A lone arginine stands out in this site on the 4-fold beta flower protein from Flavobacteriaceae: it is the only positive charge among acidic side chains and hydrophobic patches. The binder is an antibody Fv. Every structure and outcome here is computed, not measured.

Target sequence: MKTKTITILLFLFSFIQLSAQQITLYNKQDKPVAYIDYDEEVTIFLWNGTPVAFLEEDGDDNLIYGFNGKFMGWYEEGAIYDEKGNVVGVQDREDKIRVKIEPIKGIQGITPIRPISLKFAPMKPIWSRYWSSTPLVDFLSFGKRRF

Starting antibody: VH: EVQLQQSGAELVKPGASVKLSCTASGFLTKIQYIHWVKQRPEQGLEWIGRIIPKYGSTKYDPKFQGKATITADTSSNTAYLQLSSLTSEDTAVYYCARGRRFAYWGQGTTLTVSS VL: DIVLTQSQKFMSTSVGDRVSVTCKASQNIYYQLAWYQQKPGQSPKALIYSALIRYSGVPDRFTGSGSGTDFTLTISNVQSEDLAEYFCQQLLRYPFTFGGGTKLEIK

Structure prediction before any mutation:
Amino acid sequence: MKTKTITILLFLFSFIQLSAQQITLYNKQDKPVAYIDYDEEVTIFLWNGTPVAFLEEDGDDNLIYGFNGKFMGWYEEGAIYDEKGNVVGVQDREDKIRVKIEPIKGIQGITPIRPISLKFAPMKPIWSRYWSSTPLVDFLSFGKRRF
Amino acid sequence: EVQLQQSGAELVKPGASVKLSCTASGFLTKIQYIHWVKQRPEQGLEWIGRIIPKYGSTKYDPKFQGKATITADTSSNTAYLQLSSLTSEDTAVYYCARGRRFAYWGQGTTLTVSS
Amino acid sequence: DIVLTQSQKFMSTSVGDRVSVTCKASQNIYYQLAWYQQKPGQSPKALIYSALIRYSGVPDRFTGSGSGTDFTLTISNVQSEDLAEYFCQQLLRYPFTFGGGTKLEIK
């Protein structure tokens, strides 16, 4: 195996690893609005880099909490659901083909310290195929810590 | 409740490598964090590192970089801790733990490194 | 690295007593501290997170308190099954370090 082959393999591996650690979240209009950063403690950032929420594990469920400690919804099978079980956002799944070039992300903000306590999650609803009337950006911005 | 089943005790010679396993009773892709922790008598608990299994994202204590390699195989629902170039200092009980807050712990695996 | 110091390595108490296990952080960790119980021959069991919050199923006689650099796990009405080693852990930043442990003996 030549040195050039090893260098190419390491480069491809690094490129793939960076991609796999940030998962884009799209709104109803198929626009990138936010992303999940698994290297940054499973924090949800708006596209401009503002940290707004995080995923909390509860058994096999992924709950969405704001940095204000409030429950916001669920992350299930590549979708974000509100309290009523309506879709608020979707991730880009590997079996989907996207022809649009994504805009450049803003500079990522410093991940806040997680809140001391988290509000109890409500009873899990039945998931709907219908979209929430709340835009994804507004939904996620509710979780911002006020100061 | 999710359970973590760890592999059985290991007796190995210095200089060898070993790969310890931690199998989830549910889907590993639903688990956000798997941590590995070393415990020696009189030395307490040492955090080795963690993996986010779905995406392979790892973090290590610098003391274990080069010594420890954490991986996950989502098809077998198993996370692994590989320890290389074993010495007597690696003799310990090794735990895996689930969740960012270490909410659930495996039963531990005893590793003995002896000539 | 953030160092956690549990100044008492051993403590002895009686059933029905109240005992406090202390943990001091080398720098401000806010509320990012957890407490674990390890009974002889067993793996650690999570008791308290965020310095203050009990996990479900943990008896109310276990209480976490403190913030910043000084933290306490209080066990009221100590029971014979509370014979264990107690560890604190900080979760502010990697590496997630542990305290040295406090072994509680029950007469």

Numbering is sequential along each chain. Antibody residues are marked heavy or light, and unmarked residues are the target's. Each step mutates the parent, the best design so far, which stays unchanged unless the variant improves on it.

Q: What does heavy Y55F, in CDR-H2, do?

A: Predicted affinity rises, and this variant becomes the parent. Tyrosine rests against the target's I23 and Y38; phenylalanine keeps both and adds A20 and Q21. Without the hydroxyl, the ring probably settles better into this largely nonpolar patch. Heavy Q32 also gains contact with V42 and a hydrogen bond to the L55 backbone, while heavy Y33 bonds to the Y38 backbone.

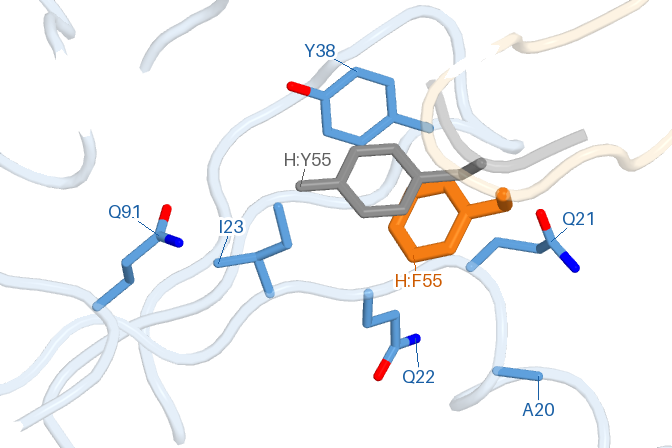
Heavy Y55F, with the old side chain gray, the new one orange, and target residues including A20, Q21, I23 and Y38 blue. Here and below, any dashes link polar atoms that lie close in one sampled model; the text follows the consensus of the predictions, so the two can differ.

Q: What about light L52S, in CDR-L2?

A: It brings a large predicted loss. Leucine only grazes I116, yet with serine the antibody cannot be placed reliably. So slight a contact does not explain the result.

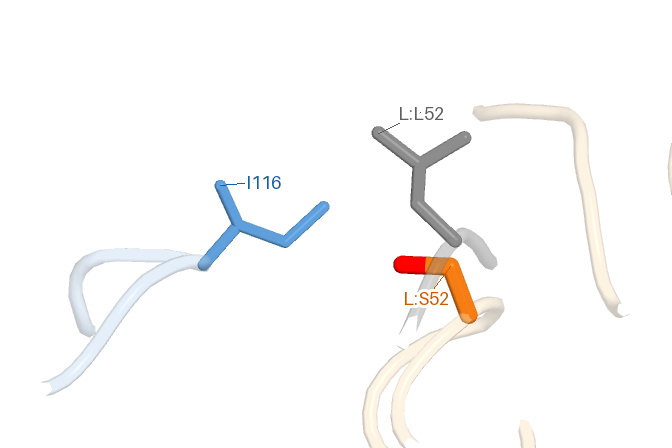
Light L52S beside target I116.

Q: How do heavy Q32I and Y33L in CDR-H1 fare with heavy I52F in CDR-H2?

A: The variant is expected to be a much weaker binder. Heavy I32 still touches E57 but loses glutamine's contact with V42 and hydrogen bonds to L55, E57 and N62. Heavy L33 gives up tyrosine's hold on Y38 and V42. Heavy F52 keeps Y38 and adds V42, while heavy K54 loses Y38. No single mutation can be blamed.

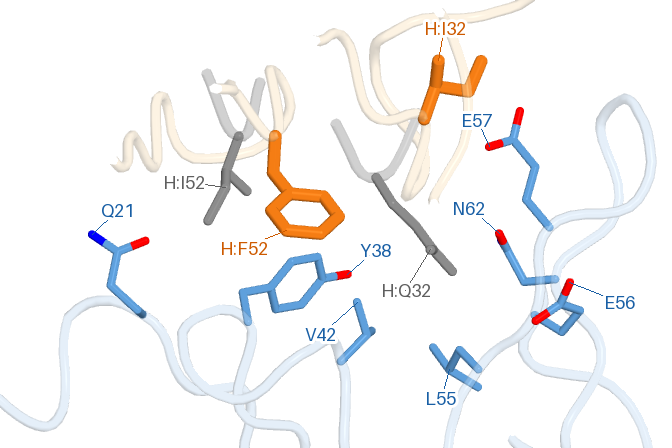
Heavy Q32I and I52F with target Y38, V42, L55, E57 and N62.

Q: What follows from heavy R98L, in CDR-H3?

A: Predicted affinity falls sharply. Arginine forms salt bridges with E57 and D60 and a hydrogen bond to the G59 backbone. Leucine's side chain can do neither, which may be why no dependable complex emerges.

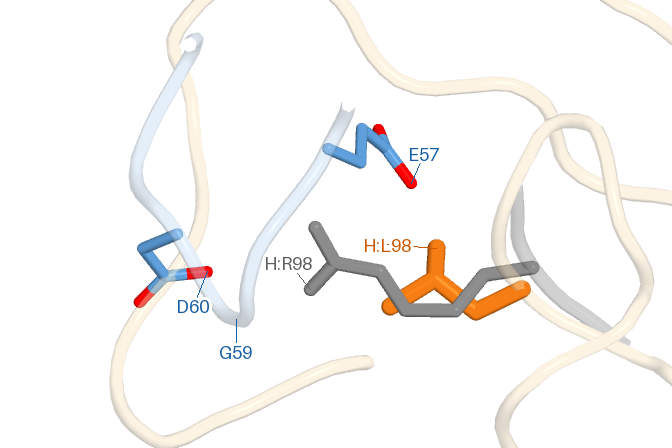
Heavy R98L, laid onto the parent's pose, with target E57, G59 and D60.

Q: And heavy S57Y, in CDR-H2?

A: Predicted affinity is essentially unchanged, so serine stays. Either residue lies against Q21, so the ring appears to add little, and heavy F55 loses touch with A20.

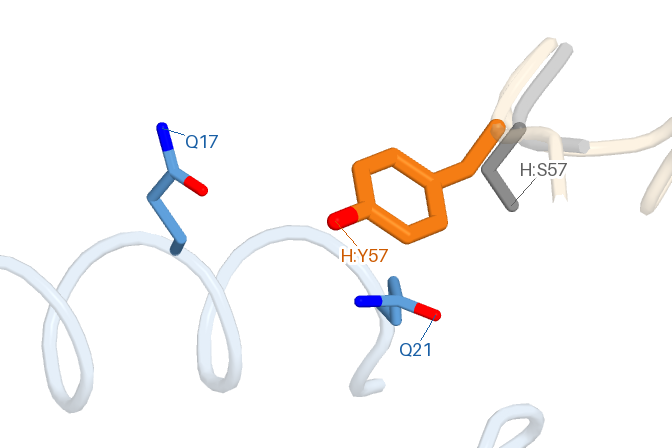
Heavy S57Y with target Q17 and Q21.

Q: What happens with heavy R50F, in CDR-H2?

A: It is computed to be strongly unfavorable. In the parent, this arginine pairs with D39; with phenylalanine, the binding mode is uncertain. A nonpolar ring is probably a poor partner for that carboxylate.

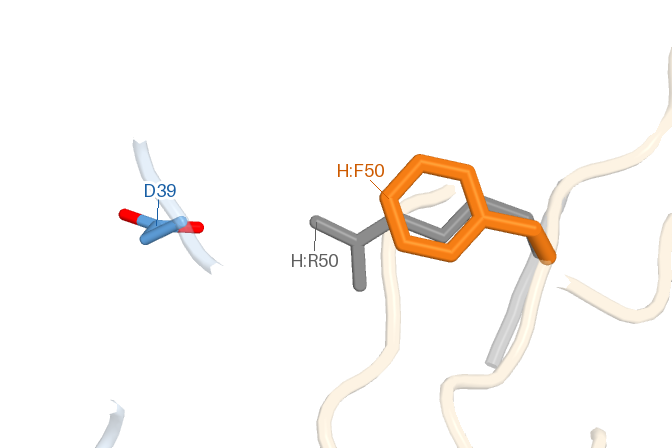
Heavy R50F, laid onto the parent's pose, with target D39.

Q: How does heavy R101N, in CDR-H3, fare?

A: The predicted loss is large. Arginine makes a salt bridge with E56, which the shorter, neutral asparagine cannot reproduce, and the model finds no convincing placement.

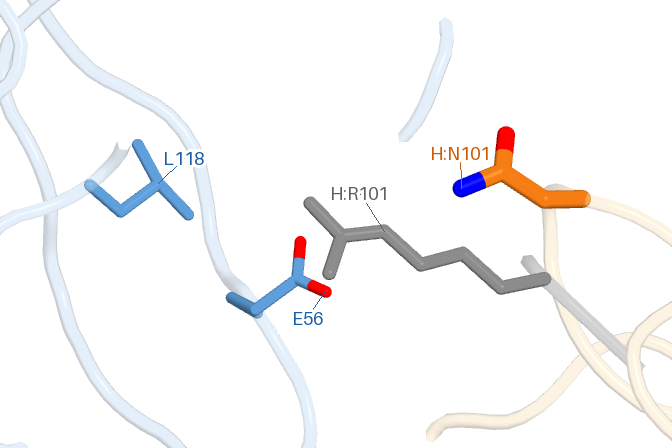
Heavy R101N with target E56 and L118.

Q: What does heavy F55W, in CDR-H2, do?

A: Predicted affinity falls steeply. Phenylalanine fits against A20, Q21, I23 and Y38, whereas tryptophan leaves the complex unresolved. Its double ring may be too bulky for the patch.

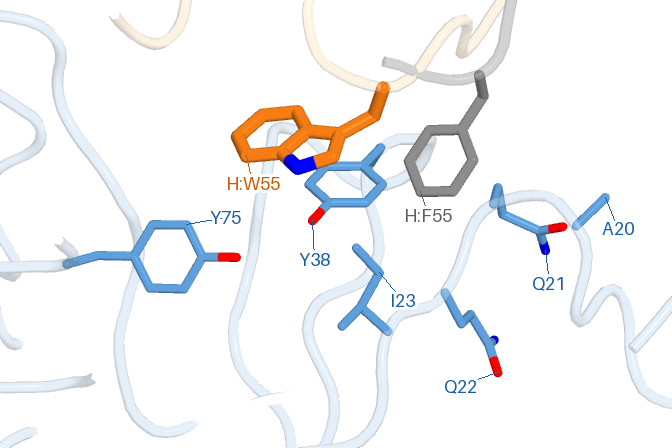
Heavy F55W with target A20, Q21, I23, Y38 and Y75.

Q: What if heavy F55Y is combined with light Y30I and Y31H in CDR-L1?

A: This is expected to be a weaker binder. Heavy Y55 keeps I23 and Y38 and hydrogen-bonds to Q91, but loses A20 and Q21. Light I30 still meets I113, whereas light H31 lets go of I116. Heavy K54 also loses I23 and Y38, and heavy R101 comes near the like-charged R114. The reversal at heavy 55 plausibly contributes.

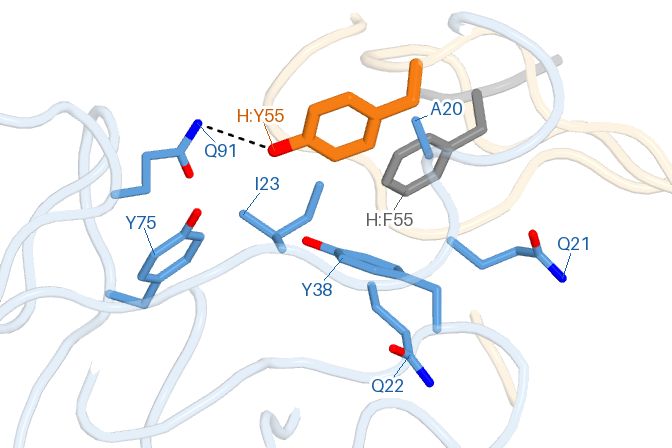
Heavy F55Y with target A20, Q21, I23, Y38 and Q91.

Q: What about light S50W, in CDR-L2?

A: It is computed to be highly unfavorable. Serine just brushes I116 in the parent, and tryptophan yields no trustworthy arrangement. There may be no room for a large side chain beside this target loop.

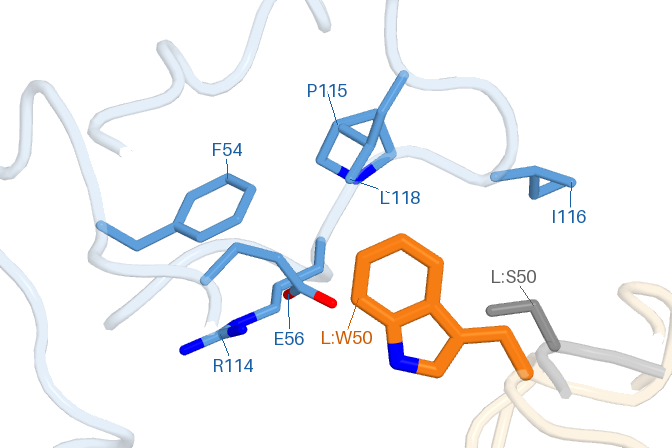
Light S50W with target R114, P115, I116 and L118.

Q: How do heavy I31E and Q32E in CDR-H1 fare with heavy K59R in CDR-H2?

A: They give a large predicted loss. In the parent, heavy I31 skims E57, heavy Q32 hydrogen-bonds to L55, E57 and N62, and heavy K59 pairs with D39. The variant has no reliable structure to compare, but repulsion between the new glutamates and E57 is a reasonable guess.

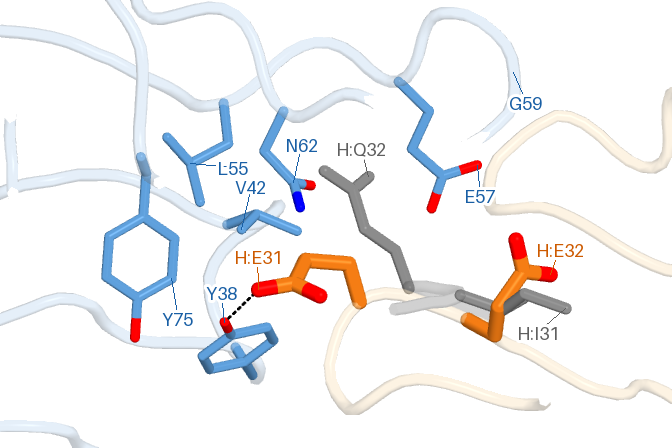
Heavy I31E and Q32E with target V42, L55, E57 and N62.

Q: What comes of heavy I31L, R50L and F55Q, across CDR-H1 and CDR-H2?

A: A far weaker binder is expected, with no clear docking position. Heavy I31 has only a marginal contact with E57 to lose, but heavy R50L removes the charge facing D39, and heavy F55Q replaces the ring on I23 and Y38 with a polar amide. Either of those could matter.

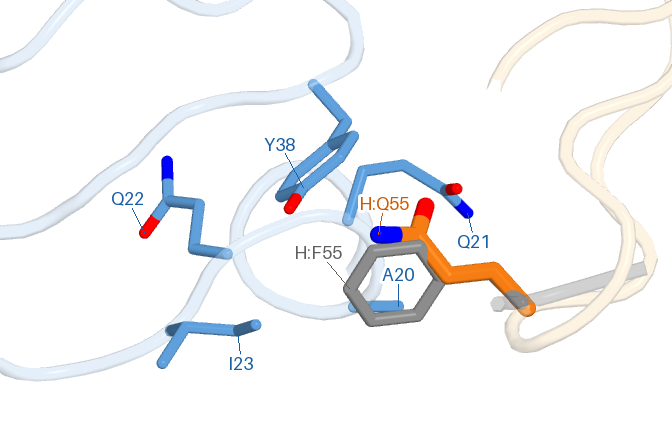
Heavy F55Q, laid onto the parent's pose, with target A20, Q21, I23 and Y38.

Q: What about heavy K30R, F55Y and A103T, one in each heavy CDR?

A: Predicted affinity falls a long way. Heavy R30 keeps lysine's salt bridge to E76 and adds E77 and the D60 backbone. Heavy Y55 keeps I23 but trades A20, Q21 and Y38 for hydrogen bonds to Y75 and Q91. Heavy 103 makes no lasting contact either way. The contacts that heavy Q32 and Y33 gain in the first step disappear, and the new polar links apparently do not compensate.

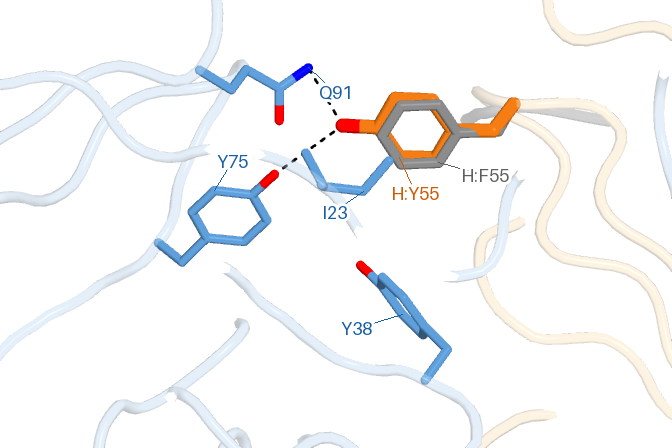
Heavy F55Y, with the parent laid onto the new pose, beside target I23, Y38, Y75 and Q91.

Q: What happens when heavy R50Y joins light Y30F and S50G?

A: The combination is computed to be unfavorable. Heavy Y50 scarcely reaches D39, arginine's salt-bridge partner. Light F30 keeps I113, and light G50, like serine, only skims I116. Heavy Q32 loses its bond to L55, and heavy F55 loses A20. The missing charge is a likely cause, though it is not isolated here.

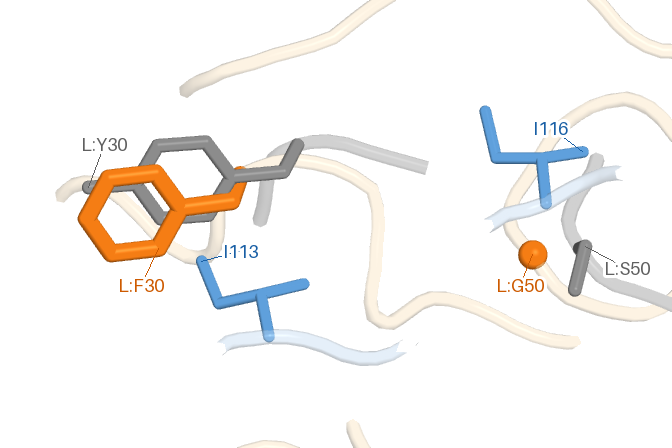
Light Y30F and S50G with target I113 and I116.

Q: What does heavy R101A, in CDR-H3, do?

A: It produces a large predicted loss. The salt bridge to E56 is gone, and the antibody's position is again uncertain. Since asparagine fares similarly, arginine's charge and reach are probably what count.

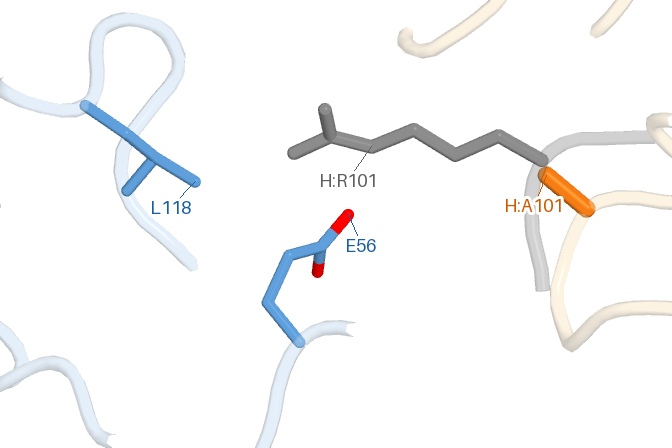
Heavy R101A with target E56 and L118.

Q: How do heavy T29N and Q32V in CDR-H1 fare with heavy R100Y in CDR-H3?

A: They bring a predicted gain, and the variant becomes the parent. Heavy R100 pairs with E41 but lies against the positive R114; tyrosine gives up E41 and keeps R114, presumably without the repulsion. Heavy V32 retains contact with E57 but loses V42 and glutamine's hydrogen bonds. Heavy 29 has no stable contact before or after.

The pose shifts, bringing heavy I31 against V42 and Y75, with its backbone bonded to N62. Heavy R50 loses D39, and heavy Y33 and I52 lose their links to Y38. The credit belongs to the three mutations together.

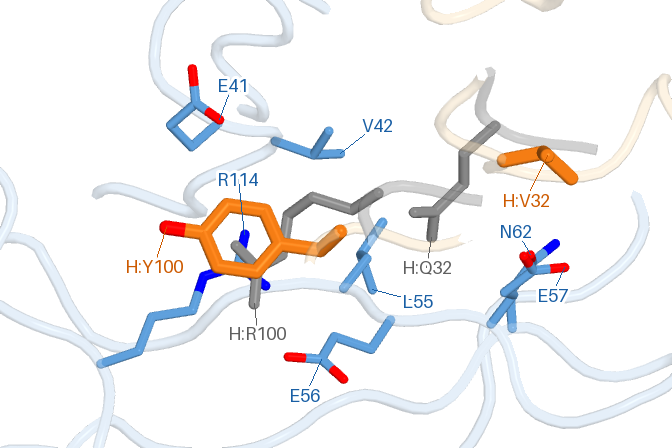
Heavy Q32V and R100Y with target E41, V42, E57, N62 and R114.

The best design overall carries heavy T29N, Q32V, Y55F and R100Y. Its interface is modelled with confidence, and it is expected to be a much stronger binder than the start.

Final antibody: VH: EVQLQQSGAELVKPGASVKLSCTASGFLNKIVYIHWVKQRPEQGLEWIGRIIPKFGSTKYDPKFQGKATITADTSSNTAYLQLSSLTSEDTAVYYCARGYRFAYWGQGTTLTVSS VL: DIVLTQSQKFMSTSVGDRVSVTCKASQNIYYQLAWYQQKPGQSPKALIYSALIRYSGVPDRFTGSGSGTDFTLTISNVQSEDLAEYFCQQLLRYPFTFGGGTKLEIK

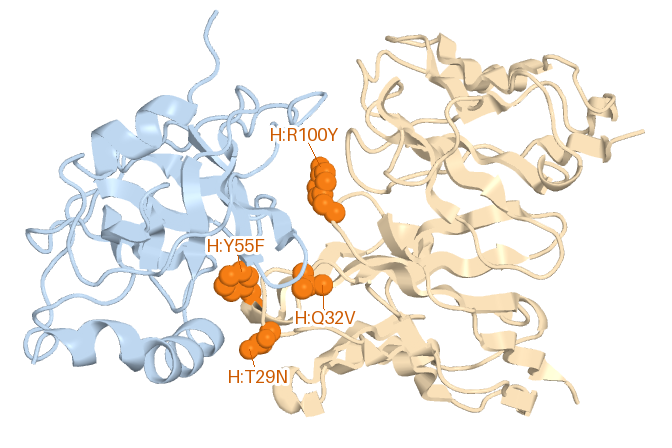
The whole final complex, with the target pale blue, the antibody pale orange, and side chains that differ from the start as orange spheres.

For this target, the predictions favor positive side chains facing its acids. In the final complex, heavy K30 pairs with E76, heavy R50 with E41, heavy R98 with E57 and heavy R101 with E56. Every variant replacing one of those three arginines shows a predicted loss. Opposite R114, the favored design instead has a neutral aromatic at heavy 100, though that mutation is never tested alone.

The predictions also favor nonpolar side chains of fitting size: phenylalanine at heavy 55 on I23 and Y38, and heavy I31 on V42, L55 and Y75, with valine acceptable at heavy 32. Light Y30 and Y31 cover I113 and I116, while heavy Y33 and light Y94 hydrogen-bond to E41. The modelled results argue against tyrosine or tryptophan at heavy 55, tryptophan at light 50, serine at light 52 and, less certainly, acidic residues near E57.